# Designing a minibinder for a bacterial DUF721 domain-containing protein

Target sequence: MSRPKYRSEEKPLSSAAASVFSPFMRQFRKFTAMKHFLALLPQELDGLAAPYDVRLARNEGGADLNTLFVYAASPTVATVLRQRSRRLVADVNAKLPVELLEELHIEVVNPARVEQQLNILAVSPD

Starting binder: SSSEERAELRRALESMYEDLEWIIERLRRMEEAGDERQDPEEIRELIRMFSRMARKVKEALEAL

Predicted structure:
Amino acid sequence: MSRPKYRSEEKPLSSAAASVFSPFMRQFRKFTAMKHFLALLPQELDGLAAPYDVRLARNEGGADLNTLFVYAASPTVATVLRQRSRRLVADVNAKLPVELLEELHIEVVNPARVEQQLNILAVSPD
Amino acid sequence: SSSEERAELRRALESMYEDLEWIIERLRRMEEAGDERQDPEEIRELIRMFSRMARKVKEALEAL
């Protein structure tokens, strides 16, 4: 028998329970986190890095922490991103209604793969 | 005040609508690209879900 709703406090479901019942909000937050990360990249990294995934540890496995995954076009770009990772995570989270991300995962890939990913993310092509 | 509350709600809905449109466009580009990492039926279901929400948000904006 389901627990009857308790009228007095009208306590909301926990955020973990809401995630189970709201796949829309889970996907919406993943996409908007990537959008904010892309907007926050400094101009000197333009074309050299691209977010490609967000994995939420409790829902998807494969990551111990809520992680934003980023392609980097070179080891030098990856080093810059890792040096700035705590600040970048904090800046993205500040644009979200919740503190979603906990870390960045940086993967060095061929520059063409970064360009391909950026073409997928583009709102308007050049 | 009621005027300020309406303005805040409108701004929030406009921001959400812009994000929804961005997400839908990204999903369409993912579908077009044919990335084998992505299930095309899952992409289509997400597009339908976000499009339905975008219509609801737009209707709410028009009612303000």
């Amino acid at each position: 028998m389901s627990r009857p709703k308790y009228r007095s406090e009208e306590k909301p479901l926990s955020s973990a329970a809401a995630s189970v019942f709201s796949p829309f909000m889970r996907q919406f937050r993943k996409f908007t986190a990537m959008k904010h990360f892309l907007a926050l990249l400094p101009q000197e990294l333009d074309g050299l890095a691209a977010p490609y995934d967000v994995r939420l540890a409790r829902n998807e496995g494969g990551a111990d922490l809520n992680t934003l995954f980023v392609y980097a076009a070179s080891p030098t770009v990856a080093t810059v991103l890792r040096q700035r990772s705590r600040r970048l995570v904090a800046d993205v989270n500040a644009k979200l209604p919740v503190e979603l991300l906990e870390e960045l995962h940086i993967e060095v890939v061929n520059p063409a793969r970064v360009e391909q990913q950026l073409n997928i993310l583009a709102v308007s092509p050049d | 005040s009621s005027s300020e509350e309406r303005a805040e709600l409108r701004r929030a809905l406009e921001s959400m609508y812009e994000d929804l449109e961005w997400i839908i466009e990204r999903l369409r580009r993912m579908e077009e690209a044919g990335d084998e990492r992505q299930d095309p039926e899952e992409i289509r279901e997400l597009i339908r879900m976000f499009s339905r929400m975008a219509r609801k948000v737009k209707e709410a904006l028009e009612a303000l």

All structures and binding outcomes here are computed, not measured.

## Step 1

Is there any binding benefit from the binder mutations S1M, L20I and R37H?

Yes, a predicted benefit, and this variant becomes the current lead. His37 gives up arginine's hydrogen bond to the target's Tyr71 but probably eases repulsion from its Arg113. Ile20 keeps leucine's contacts with target Phe24 and Phe28, and Met1 makes none. The binder also repositions, so no single mutation earns the credit.

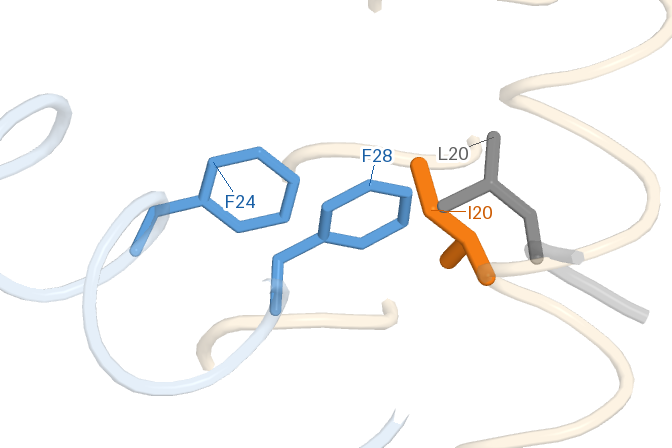
L20I beside Phe24 and Phe28, with the old side chain gray, the new one orange and target residues blue. These views use one predicted model apiece and draw its polar contacts as dashes; the text follows the consensus of the predictions, so the two can differ.

## Step 2

Is the M16E, R26H variant predicted to bind more strongly?

No, it appears to bind far more weakly. Glu16 puts a charge where methionine lay against the target's Phe28, a plausible cost. His26 keeps arginine's hydrogen bond to the target backbone at Ile120 but loses the one at Ala122.

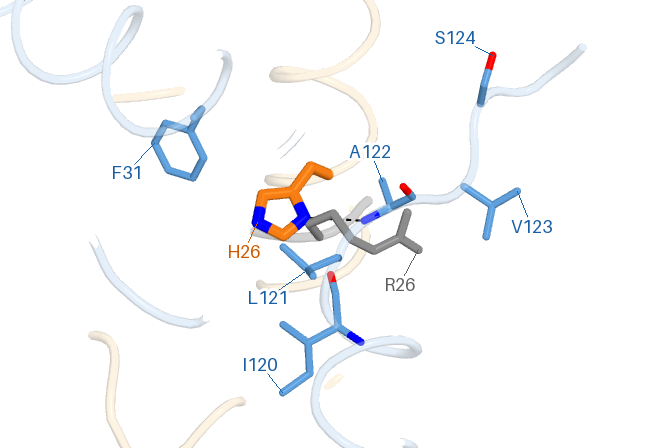
R26H near target Phe31, Ile120, Leu121 and Ala122.

## Step 3

What is the net effect of R29V and M30Y on binding?

A large predicted loss. Valine cannot make Arg29's hydrogen bonds to the target backbone at Asn119 and Ala122. Tyr30 loses methionine's contact with target Phe31, and the binder moves. Either mutation could be responsible.

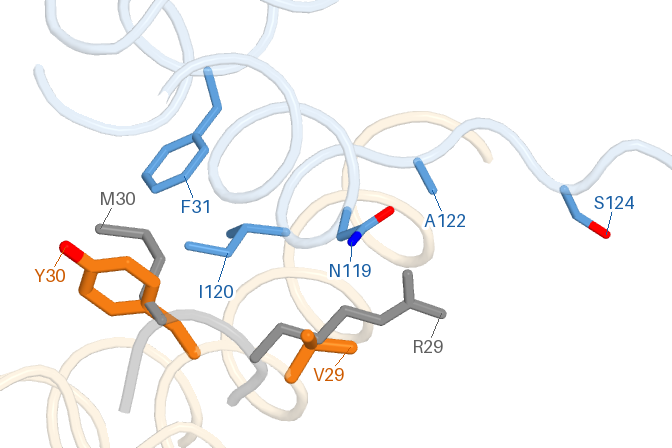
R29V and M30Y near target Phe31, Asn119, Ile120 and Ala122.

## Step 4

Does binding benefit from R26V and S51T?

Yes, a large predicted benefit, making this the current lead. Val26 trades arginine's backbone hydrogen bonds for nonpolar contact with the target's Phe31, still touching Leu121. The binder's Trp22 and Arg29 gain hydrogen bonds to the target backbone at Leu121 and Ile120, respectively. Thr51 has no lasting contact, so a closer fit around valine is the likelier cause.

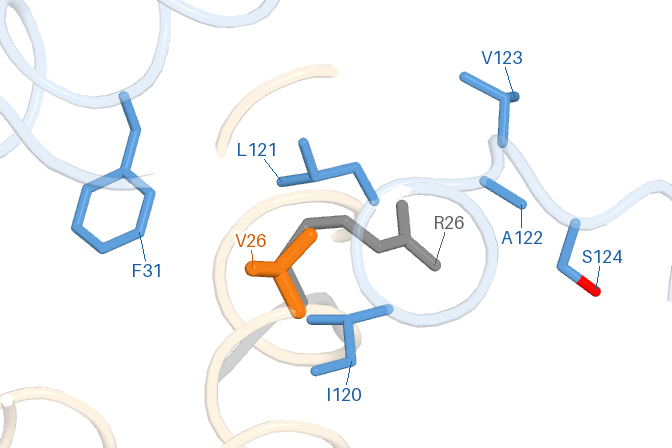
R26V near target Phe31, Ile120, Leu121 and Ala122.

## Step 5

Should V26T, A33V and M53K strengthen binding?

No, predicted binding is comparable, and the current lead stays. Thr26, shaped like valine, keeps the target's Phe31 and exchanges Leu121 for Ile120. Val33 reaches target Gln116 and Ile120 better than alanine does. Lys53 preserves the contact with target Phe24, presumably through its hydrocarbon stem.

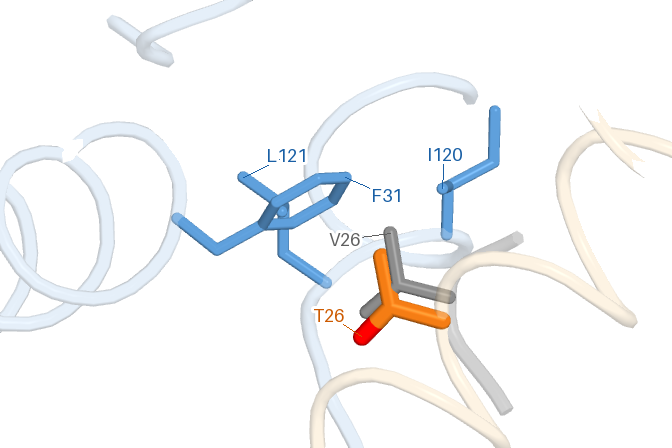
V26T near target Phe31, Ile120 and Leu121.

## Step 6

What is the net effect of altering the current lead with D19P and M30E?

A large loss in modelled binding. Pro19 forfeits aspartate's salt bridge to the target's Lys35 and its contact with Thr32, and proline may distort the binder's first helix. Glu30 brings a charge near the nonpolar target residues Phe31 and Ile120.

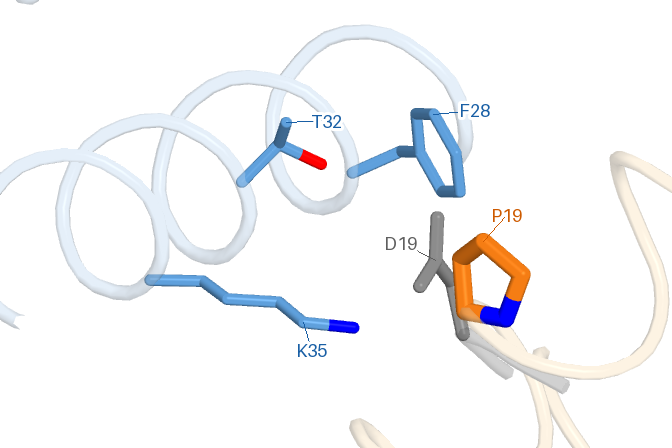
D19P near target Phe28, Thr32 and Lys35.

## Step 7

Is anything gained from V26A, E36R and M49F?

No, together they are a major predicted liability. Ala26 loses the target's Phe31 and only grazes Leu121, suggesting that it is too small. Phe49 retains target Phe24 but drops methionine's contact with Gln27. Loop position 36 has no stable contact before or after.

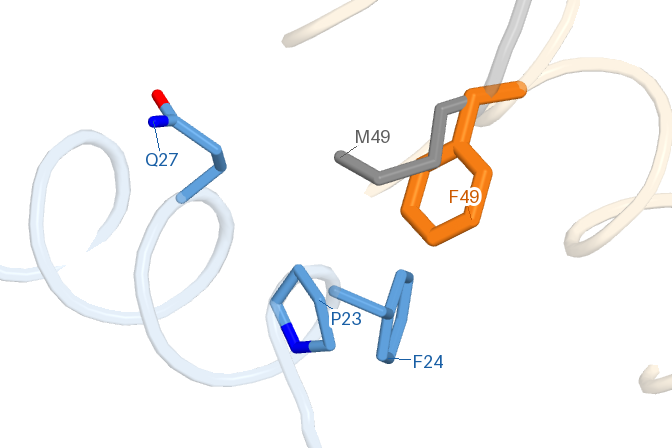
M49F near target Pro23, Phe24 and Gln27.

## Step 8

Is the D19K, E25T variant expected to bind more tightly?

No, it appears to bind much more weakly. Lys19 replaces the salt-bridge partner of the target's Lys35 with a like charge, the probable cause. The binder's Met16 and Ile20 also lose target Phe28, while Thr25 gains a contact with target Val123.

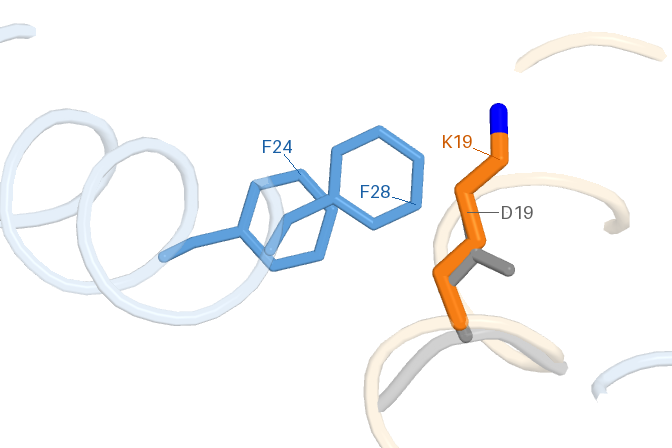
D19K near target Phe24 and Phe28, with the old binder overlaid on the new pose.

## Step 9

How does binding change overall with L27Q and R29I?

The prediction is a net loss. Polar Gln27 only brushes the target's Phe31, which leucine sits against. Ile29 touches target Ile120 and Val123 but lacks arginine's backbone hydrogen bonds. Both changes may contribute.

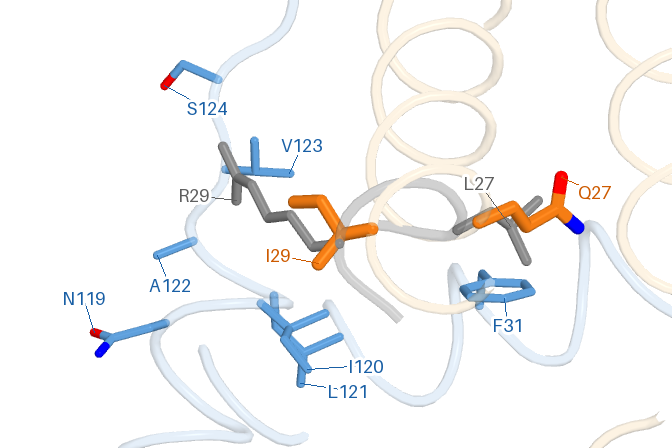
L27Q and R29I near target Phe31, Asn119, Ile120 and Val123.

## Step 10

Is there any binding benefit from D19S and A33S?

No benefit and no harm are predicted, so neither is kept. Ser19 replaces the salt bridge with a hydrogen bond to the same target residue, Lys35, suggesting that a neutral polar partner can suffice. Ser33, like alanine, stays at the fringe of the interface.

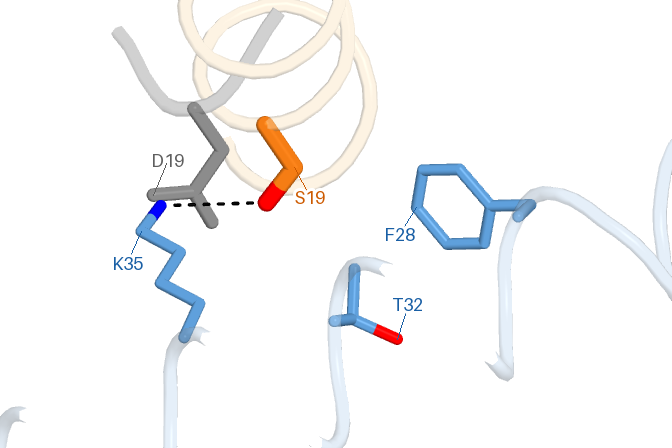
D19S near target Phe28, Thr32 and Lys35.

## Step 11

Is the M16L, D19S, F50W variant predicted to bind more strongly?

No, it appears far weaker, with no reliable bound arrangement to inspect. Ser19 is tolerated in step 10, so suspicion falls on the others. The binder's Met16 and Phe50 both meet target Phe24 and Phe28, where branched leucine or bulky tryptophan may fit poorly.

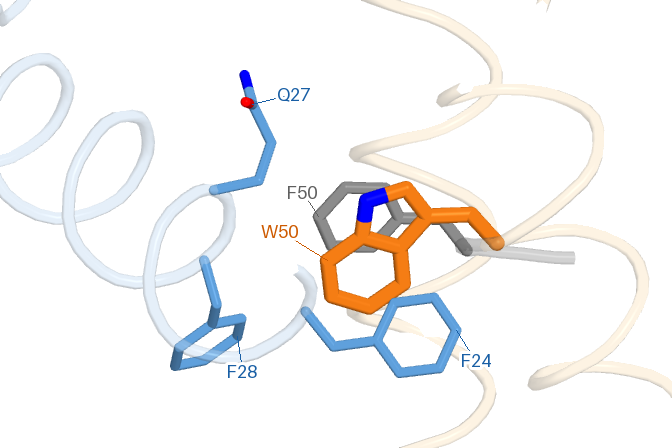
F50W near target Phe24, Gln27 and Phe28.

## Step 12

What net effect do I23H and L46F have?

A large predicted loss, and the binder cannot be placed with confidence. In the current lead, Ile23 lies against the target's Phe28 and Phe31, and Leu46 against its Gln27. Histidine may be too polar for that aromatic surface, or phenylalanine too large at 46.

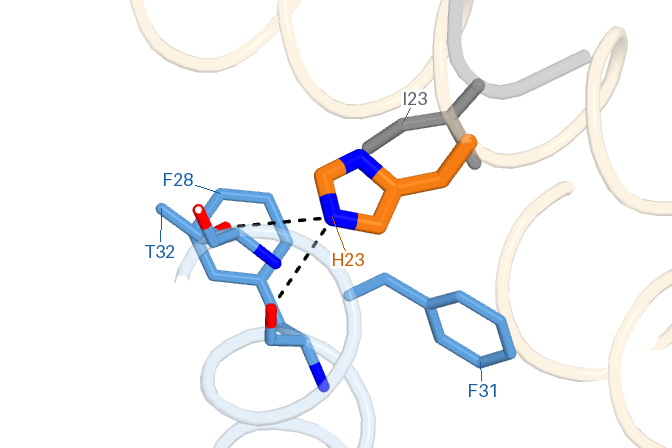
I23H near target Phe28, Phe31 and Thr32.

## Step 13

Does binding gain anything from Q38L and M53R?

The model shows neither benefit nor harm, and the current lead stands. Leu38, like glutamine, has no lasting hold on the target. Arg53 touches target Phe24 as methionine and lysine do, so this position seems to accept long, flexible side chains.

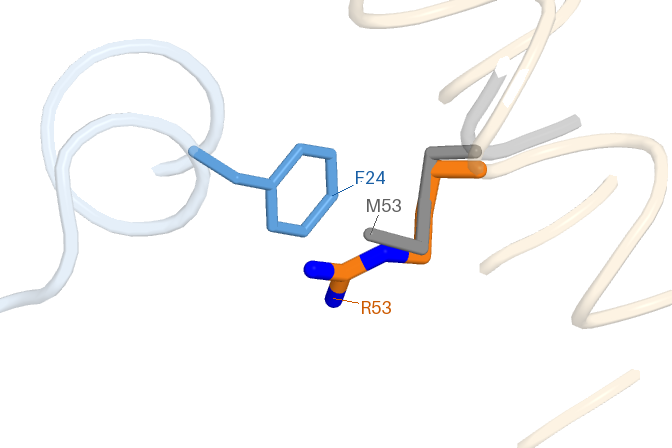
M53R beside target Phe24.

## Step 14

Should the R29E, E36Q, M49I variant bind more strongly?

No, it is predicted to bind far more weakly. Glu29 loses arginine's hydrogen bonds to the target backbone at Asn119, Ile120 and Ala122, and its negative charge may suit the carbonyl oxygens there poorly. Ile49 loses target Gln27, while Gln36 stays out of contact.

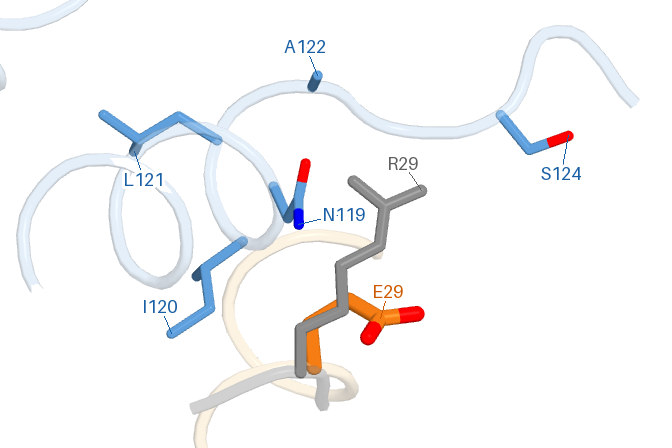
R29E near target Asn119, Ile120 and Ala122.

## Step 15

What is the net effect on binding of I23L, M49K and M53E?

A large computed loss, leaving no trustworthy placement. Two methionines that meet the target's Phe24 become charged, which may spoil that nonpolar contact. Leucine also branches differently from Ile23 and might fit target Phe28 and Phe31 less well.

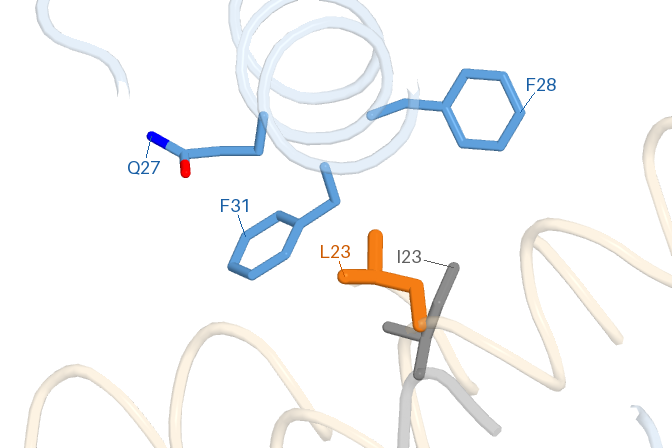
I23L near target Gln27, Phe28 and Phe31.

## Step 16

Is there any benefit from I23F and F50L?

None: they are a severe predicted liability, and the binding position becomes uncertain. Both side chains remain hydrophobic, so shape probably matters. Phe23 may crowd the target's Phe28 and Phe31, or Leu50 may fit poorly against its Phe24, Gln27 and Phe28.

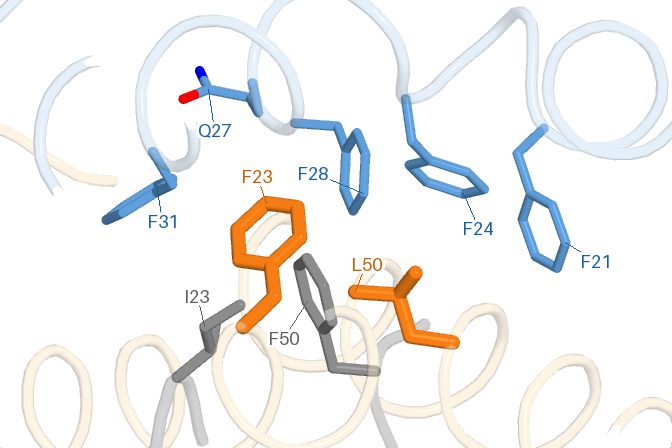
I23F and F50L near target Phe24, Gln27, Phe28 and Phe31.

## Step 17

Is the M30L, F50Y variant predicted to bind more tightly?

No, it appears much weaker. Tyr50 keeps phenylalanine's contacts and adds a hydrogen bond to the backbone of target Phe28, while Leu30 rests against target Ile120. The binder's Val26 loses target Phe31, and its Arg29 loses the bond to Ile120, but the contacts do not clearly explain so large a drop.

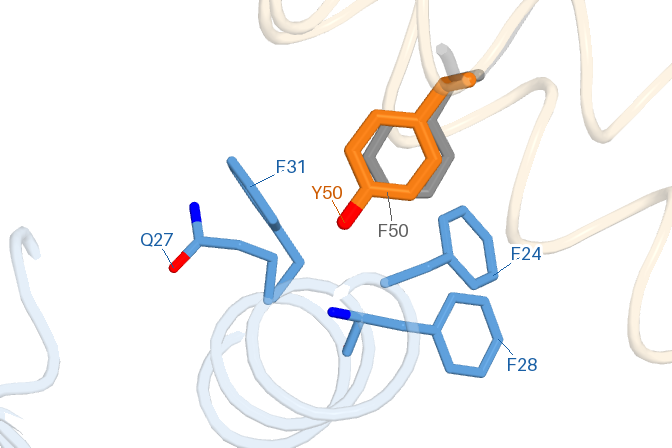
F50Y near target Phe24, Gln27, Phe28 and Phe31.

## Step 18

What is the net effect of R29Y and F50M?

No net effect is predicted, and the current lead is retained. Tyr29 swaps arginine's hydrogen bonds for contact with the target's Ile120 and Val123, and Met50 only skims phenylalanine's former partners. The binder shifts and gains contacts with target Phe21 and Pro125, which may compensate.

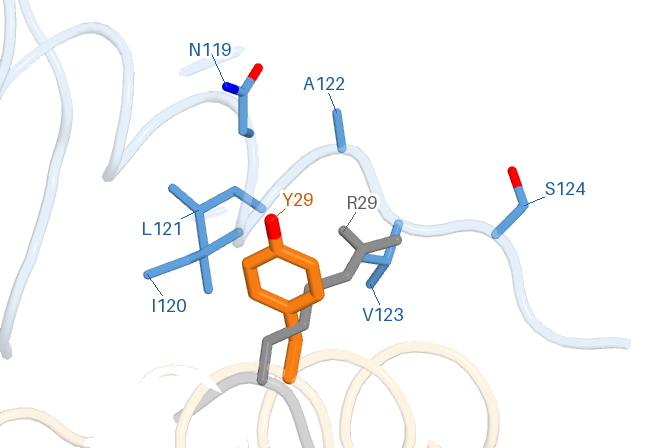
R29Y near target Asn119, Ile120, Ala122 and Val123.

## Step 19

Is there any binding benefit from D35Y and Q38F?

Yes, a predicted benefit, and both mutations are carried forward. Neither loop position had a stable contact before. Tyr35 now hydrogen-bonds to the target's Gln117 and Tyr52 backbone and lies against Ile120, while Phe38 meets target Asp53. The larger interface probably explains the gain.

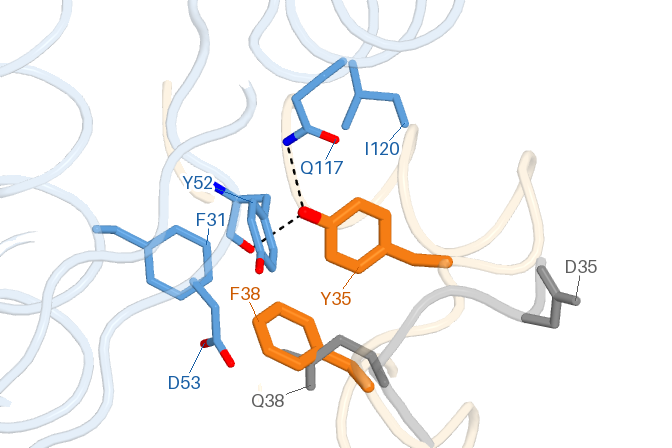
D35Y and Q38F near target Tyr52, Asp53, Gln117 and Ile120, with the old binder overlaid on the new pose.

## What this target wants

The best design combines steps 1, 4 and 19 and is predicted to bind far better than the starting binder.

Final sequence: MSSEERAELRRALESMYEDIEWIIEVLRRMEEAGYEHFDPEEIRELIRMFTRMARKVKEALEAL

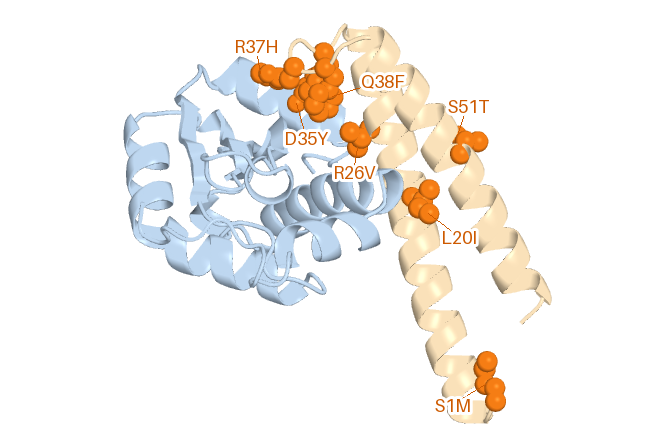
The final complex, with the target pale blue, the binder pale orange and side chains that differ from the start as orange spheres.

The predictions favor a well-fitted nonpolar face over the target's Phe24, Phe28 and Phe31, built from binder Met16, Ile20, Trp22, Ile23, Leu27, Met30, Met49 and Phe50. Binder position 26 seems to need a compact branched side chain such as valine, while 53 tolerates long, positively charged ones.

Around that face, they favor aspartate or serine at binder position 19 for the target's Lys35, and arginine at 29 for the target backbone near Asn119, though tyrosine passes in one combination. In the binder's loop, they favor aromatics at 35 and 38, with histidine at 37 near target Tyr52 and Tyr71.

They disfavor proline or lysine at binder position 19, alanine at 26, acidic residues at 16, 29 or 30, and replacement of Ile23. Every step combines mutations, so these individual preferences remain inferences.